Q: The target is a TIGR02450 family Trp-rich protein from Pseudomonadota, possibly just one domain of it.

Target sequence: MKIQGKQQKLIGSKWTAGSPRNKEKHFELIDTRKADTNRSIIHTLRSVMSGITYHVTHSELQDTKKWRRGWQ

Starting nanobody, numbered sequentially: QVQLQESGGGTVQPGGSLKLSCSAAPEPLSSFLAVGWFRQAPGQEREFVAGISTIGGGTYYADSVKGRFTISRDNAMNAVYLQMNSVKAEDTAVYYCAADDEDSDIDEPEEYQYWGQGTQVTVSS

Computed backbone of the complex, before any changes:
């Protein structure tokens, strides 16, 4: 039995680059991993337009000038 | 070894307000994926109250507290808050702060790896 308060999972979430490069504005987060040695968190974002993937650090993804949650 | 610390608990009258705070050390709360508030009354299982994502600003609430409680974070202060308004007798519980560093459901207590010791909130006349 579960309190209904459904969380949006991070994998599959949608992101918008604040300063798009190569016209890549919209991304999907496809992976999140914690590094074995220093516990840092790295996210993998895939460009919707190109399919190219990029590694984005947790602190970078938290920077609202660089990234905003949702496609905008 | 991360330690979470809650503060702000106490006794409050029905209809009143109380603000809980949570912090973490040595790693800041911003280093986790989510921070959640849970509560447990005597004889009951721990239940989800509210959660906040550290990326993108998403907030989540149990139906029983929607419209009355507000979760927020302040990165500069290394804190997550639970503003409790219009409190009811059924809000009486030990409130726990928890942090999650894996991609998981924010409302599932077994998904959280780090927990505080809890702070008592008592709603009484």
């Amino acid at each position: 039995m579960k309190i209904q308060g459904k969380q949006q999972k991070l994998i599959g979430s949608k992101w918008t680059a604040g300063s798009p490069r190569n016209k890549e504005k919209h991304f999907e987060l496809i992976d999140t991993r914690k590094a074995d040695t220093n516990r840092s968190i790295i996210h993998t974002l895939r460009s919707v337009m190109s399919g190219i993937t990029y590694h984005v650090t947790h602190s970078e993804l938290q920077d609202t000038k660089k990234w905003r949650r949702g496609w905008q | 070894q991360v330690q979470l610390q809650e503060s702000g608990g106490g006794t409050v009258q029905p209809g009143g307000s109380l603000k809980l705070s949570c912090s973490a050390a040595p790693e800041p709360l911003s280093s986790f994926l989510a921070v959640g508030w849970f509560r447990q009354a005597p004889g009951q299982e721990r239940e989800f109250v509210a959660g906040i994502s550290t990326i993108g600003g998403g907030t989540y609430y149990a139906d029983s507290v929607k419209g009355r409680f507000t979760i927020s974070r302040d990165n500069a202060m290394n804190a997550v808050y639970l503003q409790m308004n219009s409190v009811k007798a059924e809000d009486t519980a030990v409130y726990y702060c928890a942090a999650d560093d894996e991609d998981s459901d924010i409302d599932e207590p077994e998904e959280y790896q780090y927990w505080g010791q809890g702070t008592q909130v008592t709603v009484s006349s």

A: All structures and effects of sequence changes here are computed predictions, not measurements.

Q: The first trial swaps Leu33Phe in the nanobody's CDR1 and Asp101Thr, Ser104Thr and Asp107Thr in CDR3. Leu33 packs against the target's Leu10 and Ile41, Asp101 forms salt bridges with its Lys34 and Arg39, and the other two hardly reach it. Would this disrupt binding?

A: Yes, predicted binding suffers, and no reliable pose emerges. Threonine cannot form Asp101's salt bridges, which may contribute. The starting design remains the reference, the best so far.

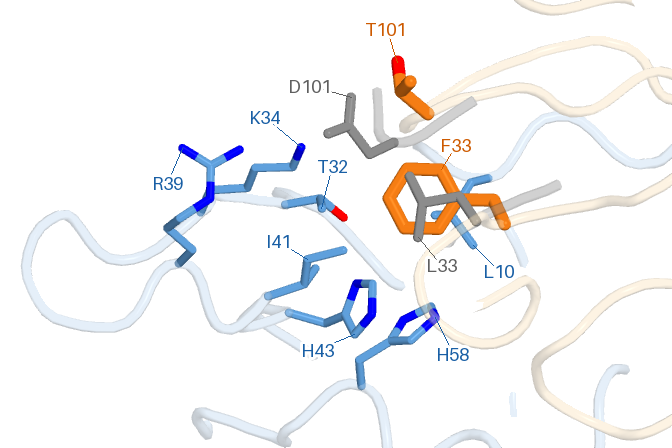
Leu33Phe and Asp101Thr near target Leu10, Lys34, Arg39 and Ile41, with old side chains gray, new ones orange and target residues blue. In every panel, a dashed line is a polar contact in that particular model; the discussion ignores those that don't recur across predictions.

Q: What is the net effect of Ser30Gly, Asp103Trp and Tyr114Glu? Ser30's backbone hydrogen-bonds to target His58 and Gln62, Asp103 to the backbone of target Leu10 and Ile11, and Tyr114 to target Arg39.

A: A predicted net loss, with the placement uncertain. Tryptophan probably cannot replace a small carboxylate that accepts hydrogen bonds from backbone.

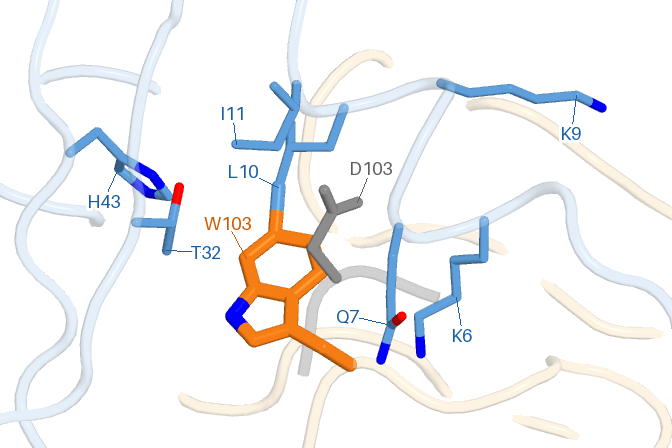
Asp103Trp near target Leu10 and Ile11.

Q: Glu27 pairs with the target's Arg39, and Thr54 in CDR2 hydrogen-bonds to its His58 and Gln62. Are Glu27Val and Thr54Ser a gain, loss or wash?

A: A predicted wash, so the reference stays. Val27 rests against Arg39, and Ser54 bonds to both of threonine's partners. The salt bridge appears dispensable.

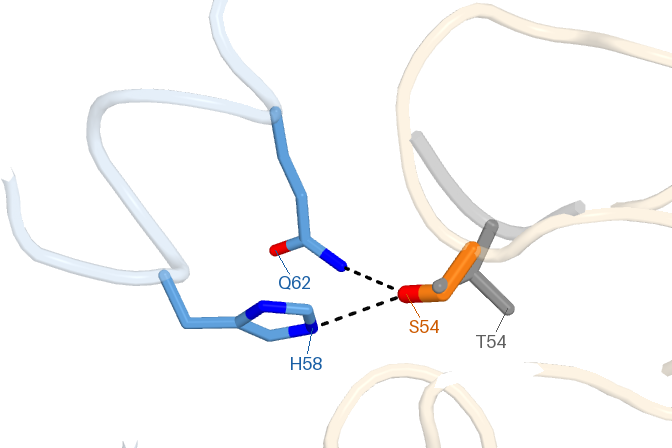
Thr54Ser beside target His58 and Gln62.

Q: Does binding get worse or better with Phe32Met and Ser104Gln? Phe32's backbone bonds to target His58, while Ser104 grazes target Gln7 and Lys9.

A: Worse, the prediction suggests, with no dependable pose. Methionine could keep a backbone bond, so the contacts don't explain this.

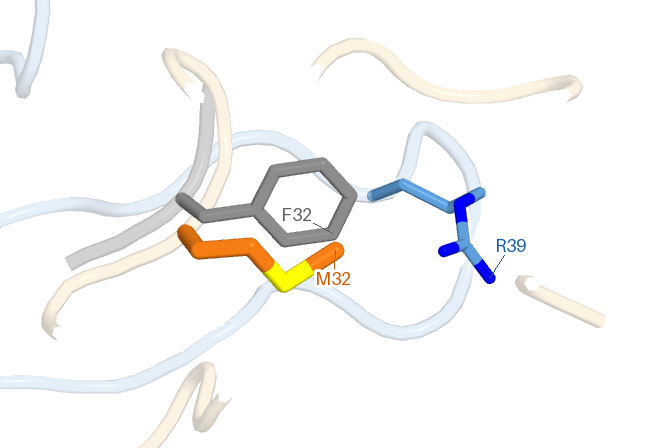
Phe32Met near target Arg39.

Q: Would Ser30Gly, Thr54Asn, Ile55Asp and Ile106Leu disrupt binding? Ser30 and Thr54 hold target His58 and Gln62. Ile55 nestles against target Leu10, Trp15, Leu61 and Gln62, and Ile106 packs and hydrogen-bonds at target Gln7.

A: Yes, binding is predicted to weaken, and no pose is convincing. Asp55 would put a charge in a largely hydrophobic patch, a plausible cost.

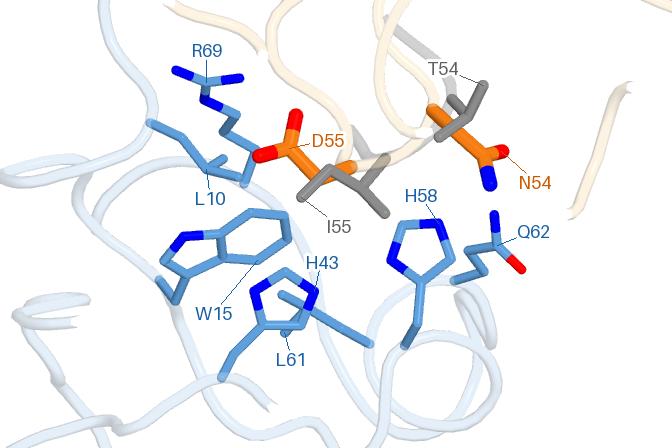
Ile55Asp and Thr54Asn overlaid on the reference pose, near target Leu10, Trp15, His58 and Leu61.

Q: What is the net effect of Phe32Gln, Gly56Phe, Asp103Leu and Ile106Tyr? Phe32, Asp103 and Ile106 bond to the target at His58, Leu10 and Ile11, and Gln7 respectively. Gly56 skims its Trp15 and Arg69.

A: A computed net loss, without a settled pose. Leucine's side chain cannot make Asp103's hydrogen bonds, though the other swaps could matter too.

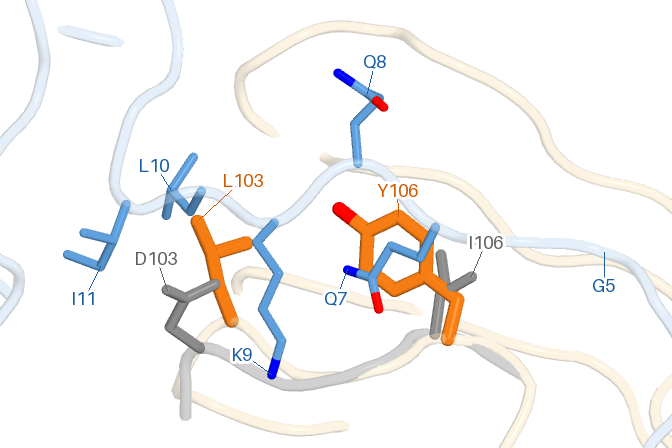
Asp103Leu and Ile106Tyr overlaid on the reference pose, along target Gln7 to Ile11.

Q: Gly56Glu, Tyr60Arg, Asp107Lys and Tyr114Phe: gain, loss or wash? Tyr60 lies against target Gln7 and Tyr114 bonds to target Arg39, while Gly56 and Asp107 make only glancing contact.

A: A predicted loss, with the pose unresolved. Added positive charges near the target's lysine-rich N-terminal stretch may be unwelcome.

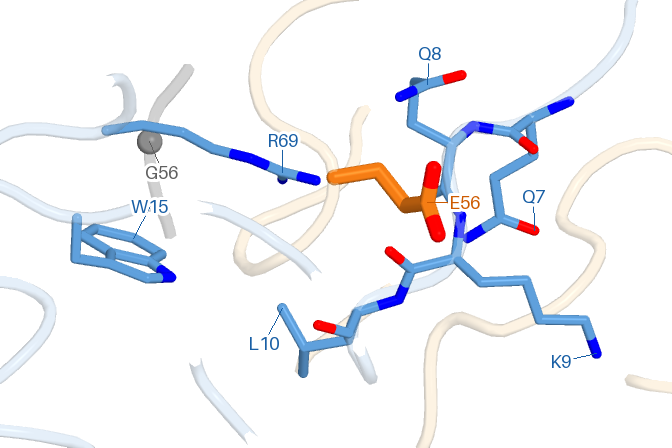
Gly56Glu overlaid on the reference pose, near target Trp15 and Arg69.

Q: Worse or better with Ile55Tyr and Asp103Asn? Ile55 occupies the target's patch around Trp15, and Asp103 grips the backbone of its Leu10 and Ile11.

A: Most likely worse, as the prediction finds no firm pose. Tyrosine may be too bulky, or asparagine a weaker acceptor than aspartate; the trial cannot separate these.

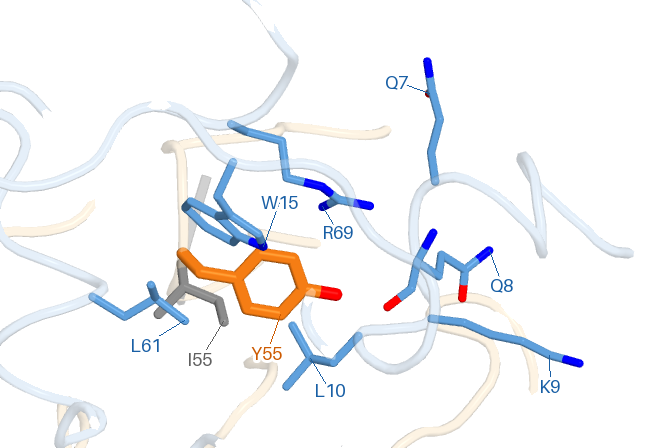
Ile55Tyr near target Leu10, Trp15 and Leu61.

Q: Would Leu33Phe, Gly56Arg, Tyr60Val and Tyr114Leu disrupt binding? Leu33 touches target Leu10 and Ile41, Tyr60 meets target Gln7, Tyr114 bonds to target Arg39, and Gly56 sits near target Arg69.

A: Yes, predicted binding drops and the pose is unreliable. Both variants carrying Phe33 lose ground, so crowding there is possible but unproven.

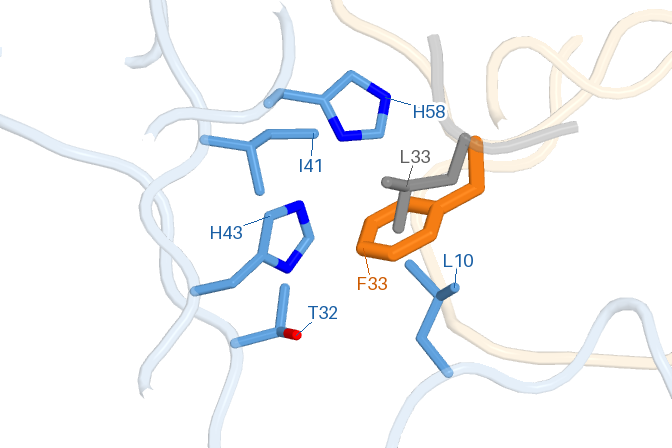
Leu33Phe near target Leu10, Thr32 and Ile41.

Q: What is the net effect of Ile55Leu, Asp100Ser and Asp107Met? Ile55 sits on the target's hydrophobic patch, Asp100 has no stable partner, and Asp107 brushes target Ile3, Gly5 and Gln7.

A: A predicted net gain, making this the reference. Leu55 keeps isoleucine's contacts, adds target His58 and forms a backbone hydrogen bond with target Arg69. Met107 packs on target Lys6, Ser100 still has no partner, and the nanobody's Asp105 loses its salt bridge to Lys9. Leucine's shape may fit the patch better, though no swap is isolated.

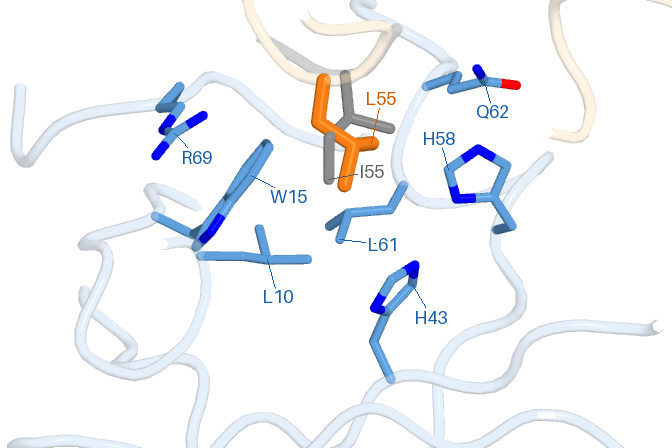
Ile55Leu among target Leu10, Trp15, His58, Leu61 and Arg69.

Q: Ser30Pro, Phe32Trp and Asp105Gly: gain, loss or wash? Ser30 and Phe32 make backbone bonds to target His58, Phe32 now also leans on target Arg39, and Asp105 touches target Gly5.

A: A large predicted loss, with no trustworthy pose. Proline restricts the backbone and lacks an amide hydrogen, so it may upset CDR1's bonding.

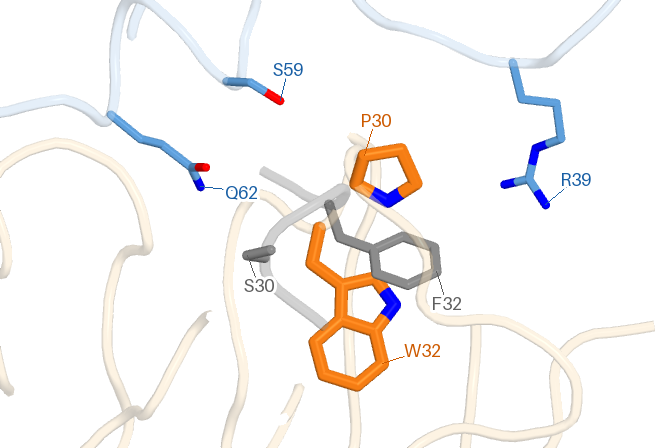
Phe32Trp and Ser30Pro near target Arg39 and Gln62.

Q: Worse or better with Phe32Thr, Ser53Asn, Asp101Thr and Glu111Arg? Phe32 meets target Arg39 and His58, and Asp101 pairs with target Lys34 and Arg39. Ser53 grazes target Arg69, and Glu111 has no steady partner.

A: Much worse in the prediction, and the placement is unclear. Losing both the aromatic ring and the carboxylate beside Arg39 could be responsible.

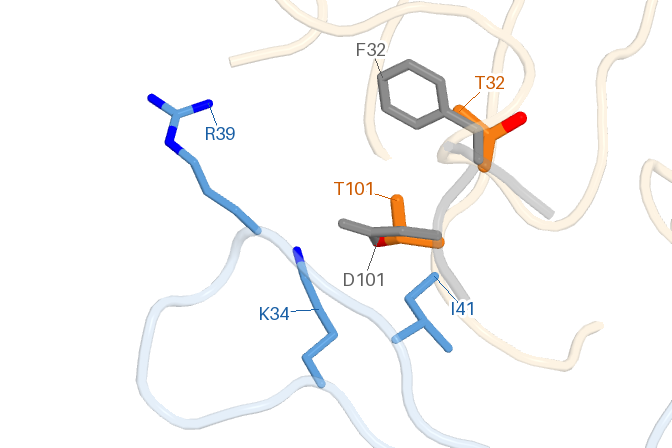
Asp101Thr and Phe32Thr near target Lys34 and Arg39.

Q: Would Tyr60Asp and Asp101Gly disrupt binding? Tyr60 now only skirts target Lys6, Gln7 and Gln8, while Asp101 makes its salt bridges.

A: Yes, modelled binding declines, with no clear pose. Every variant lacking Asp101 fares worse, suggesting its charge matters, although it never changes alone.

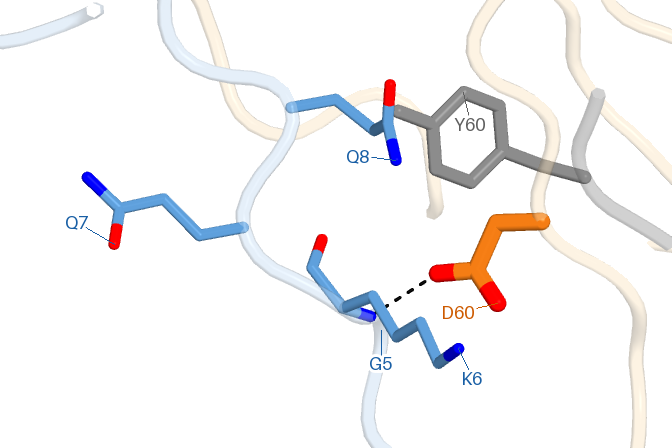
Tyr60Asp near target Lys6, Gln7 and Gln8.

Q: What is the net effect of Phe32Pro and Tyr114Arg? Phe32 contacts target Arg39 and His58, and Tyr114 is now just within reach of target Lys34 and Arg39.

A: A large predicted net loss, leaving the pose undetermined. Proline may distort CDR1, and arginine would face positive charges.

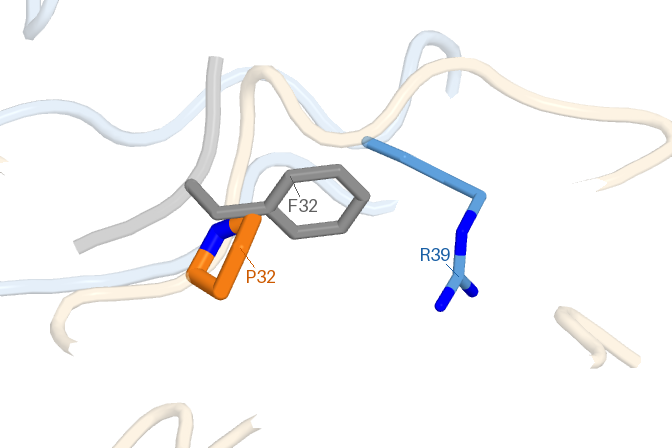
Phe32Pro near target Arg39.

Q: Ser104Gly and Asp105Glu: gain, loss or wash? Ser104's backbone now bonds to target Gln7, and Asp105 rests on target Gly5.

A: A predicted gain, and the reference moves to this variant. Gly104 only brushes target Lys9, and Glu105 target Gln7, so the contacts don't explain it. Glycine may let CDR3 settle more comfortably.

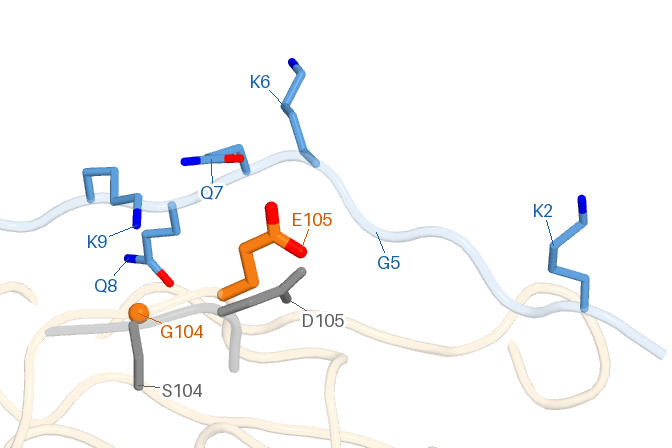
Asp105Glu and Ser104Gly near target Gly5, Gln7 and Lys9.

Q: Worse or better with Ser30Asn, Ser31Asp, Thr54Ile and Gly58Arg? Ser30 and Thr54 hydrogen-bond to target His58 and Gln62, and Ser31 to target Arg39. The nanobody's Gly58 has no stable partner.

A: Much better, by prediction, and this becomes the reference. Asn30 keeps the backbone bonds, while Asp31 and Ile54 make only faint contact. Arg58 packs against target Arg69 despite their like charges. The nanobody's Leu33, Leu55 and Tyr60 gain packing on target Thr32, His43 and Lys6 respectively, while Phe32 leaves Arg39. A snugger overall fit may outweigh the lost hydrogen bonds.

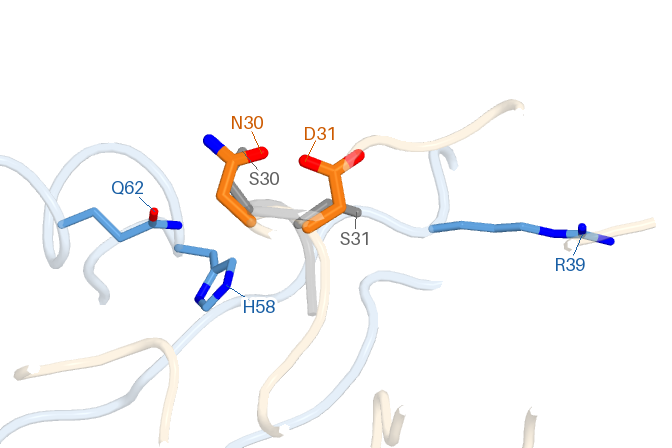
Ser30Asn and Ser31Asp near target Arg39, His58 and Gln62.

Q: Would Arg58Met, Tyr60Asp and Ile106Asp disrupt binding? Arg58 lies on target Arg69. Tyr60 now packs on target Lys6 and Gln8 and bonds to Gln7's backbone, and Ile106's backbone bonds to Gln8.

A: Yes, predicted binding falls sharply. Met58 still packs on Arg69, but Asp60 scarcely reaches the target, and Asp106 touches Gln8 without the hydrogen bond. The nanobody's Glu105 also loses its packing on Gln8 and Lys9, and Met107 its bond to Gln8. The hold on the target's N-terminal stretch seems to loosen.

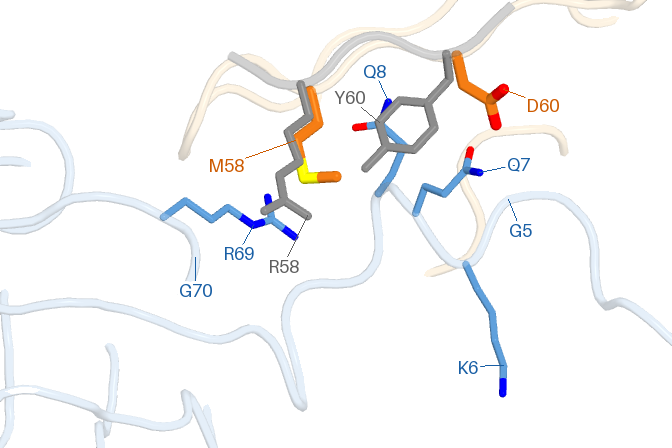
Tyr60Asp and Arg58Met near target Gln7, Gln8 and Arg69.

Q: What is the net effect of Ser53Thr, Tyr60Arg and Tyr114Gly? Ser53 now bonds to target Arg69, Tyr60 lies along target Lys6 to Gln8, and Tyr114 grazes target Lys34.

A: A large computed net loss, without a credible pose. Tyr60's ring and hydroxyl may be hard to replace, since every variant without them does worse.

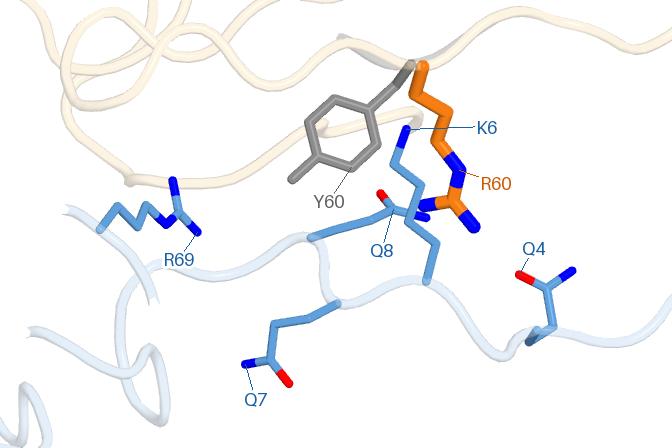
Tyr60Arg overlaid on the reference pose, near target Lys6, Gln7 and Gln8.

Q: Which design is best overall?

A: The reference, carrying Ser30Asn, Ser31Asp, Thr54Ile, Ile55Leu, Gly58Arg, Asp100Ser, Ser104Gly, Asp105Glu and Asp107Met. Its predicted binding is far better than the start's, with a confidently modelled interface.

Its sequence: QVQLQESGGGTVQPGGSLKLSCSAAPEPLNDFLAVGWFRQAPGQEREFVAGISILGGRTYYADSVKGRFTISRDNAMNAVYLQMNSVKAEDTAVYYCAASDEDGEIMEPEEYQYWGQGTQVTVSS

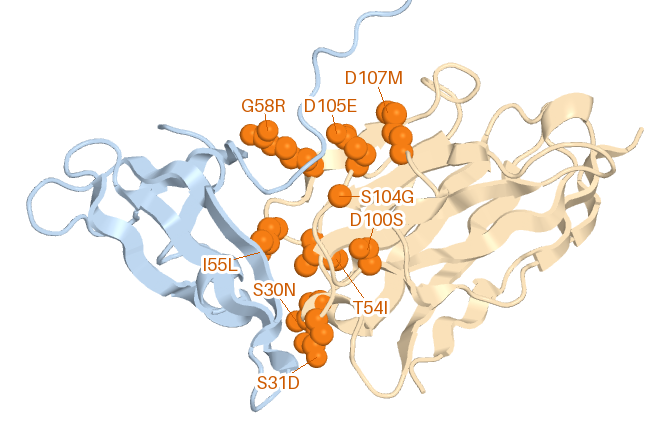
The final complex, with the target pale blue, the nanobody pale orange and side chains differing from the start as orange spheres.

Q: What does this target want from a binder?

A: The predictions favor medium-sized aliphatic side chains on its hydrophobic surface: the nanobody's Leu55 against target Leu10, Trp15 and Leu61, and Leu33 against target Leu10 and Ile41. They favor aspartate at binder position 101 for target Lys34, and at 103 for the backbone of target Leu10 and Ile11.

Along the target's Lys6 to Lys9, they favor Tyr60 and a CDR3 whose Ile106 and Met107 offer backbone bonds to Gln8. The binder's Asn30 and Phe32 make backbone bonds to target His58, while Ser53 and Arg58 engage target Arg69.

They disfavor variants with proline in CDR1, a charged or aromatic residue at 55, or replacements for Phe32, Leu33, Gly56, Tyr60, Asp101, Asp103, Ile106 or Tyr114. Because swaps always come in groups, each single-position preference remains an inference.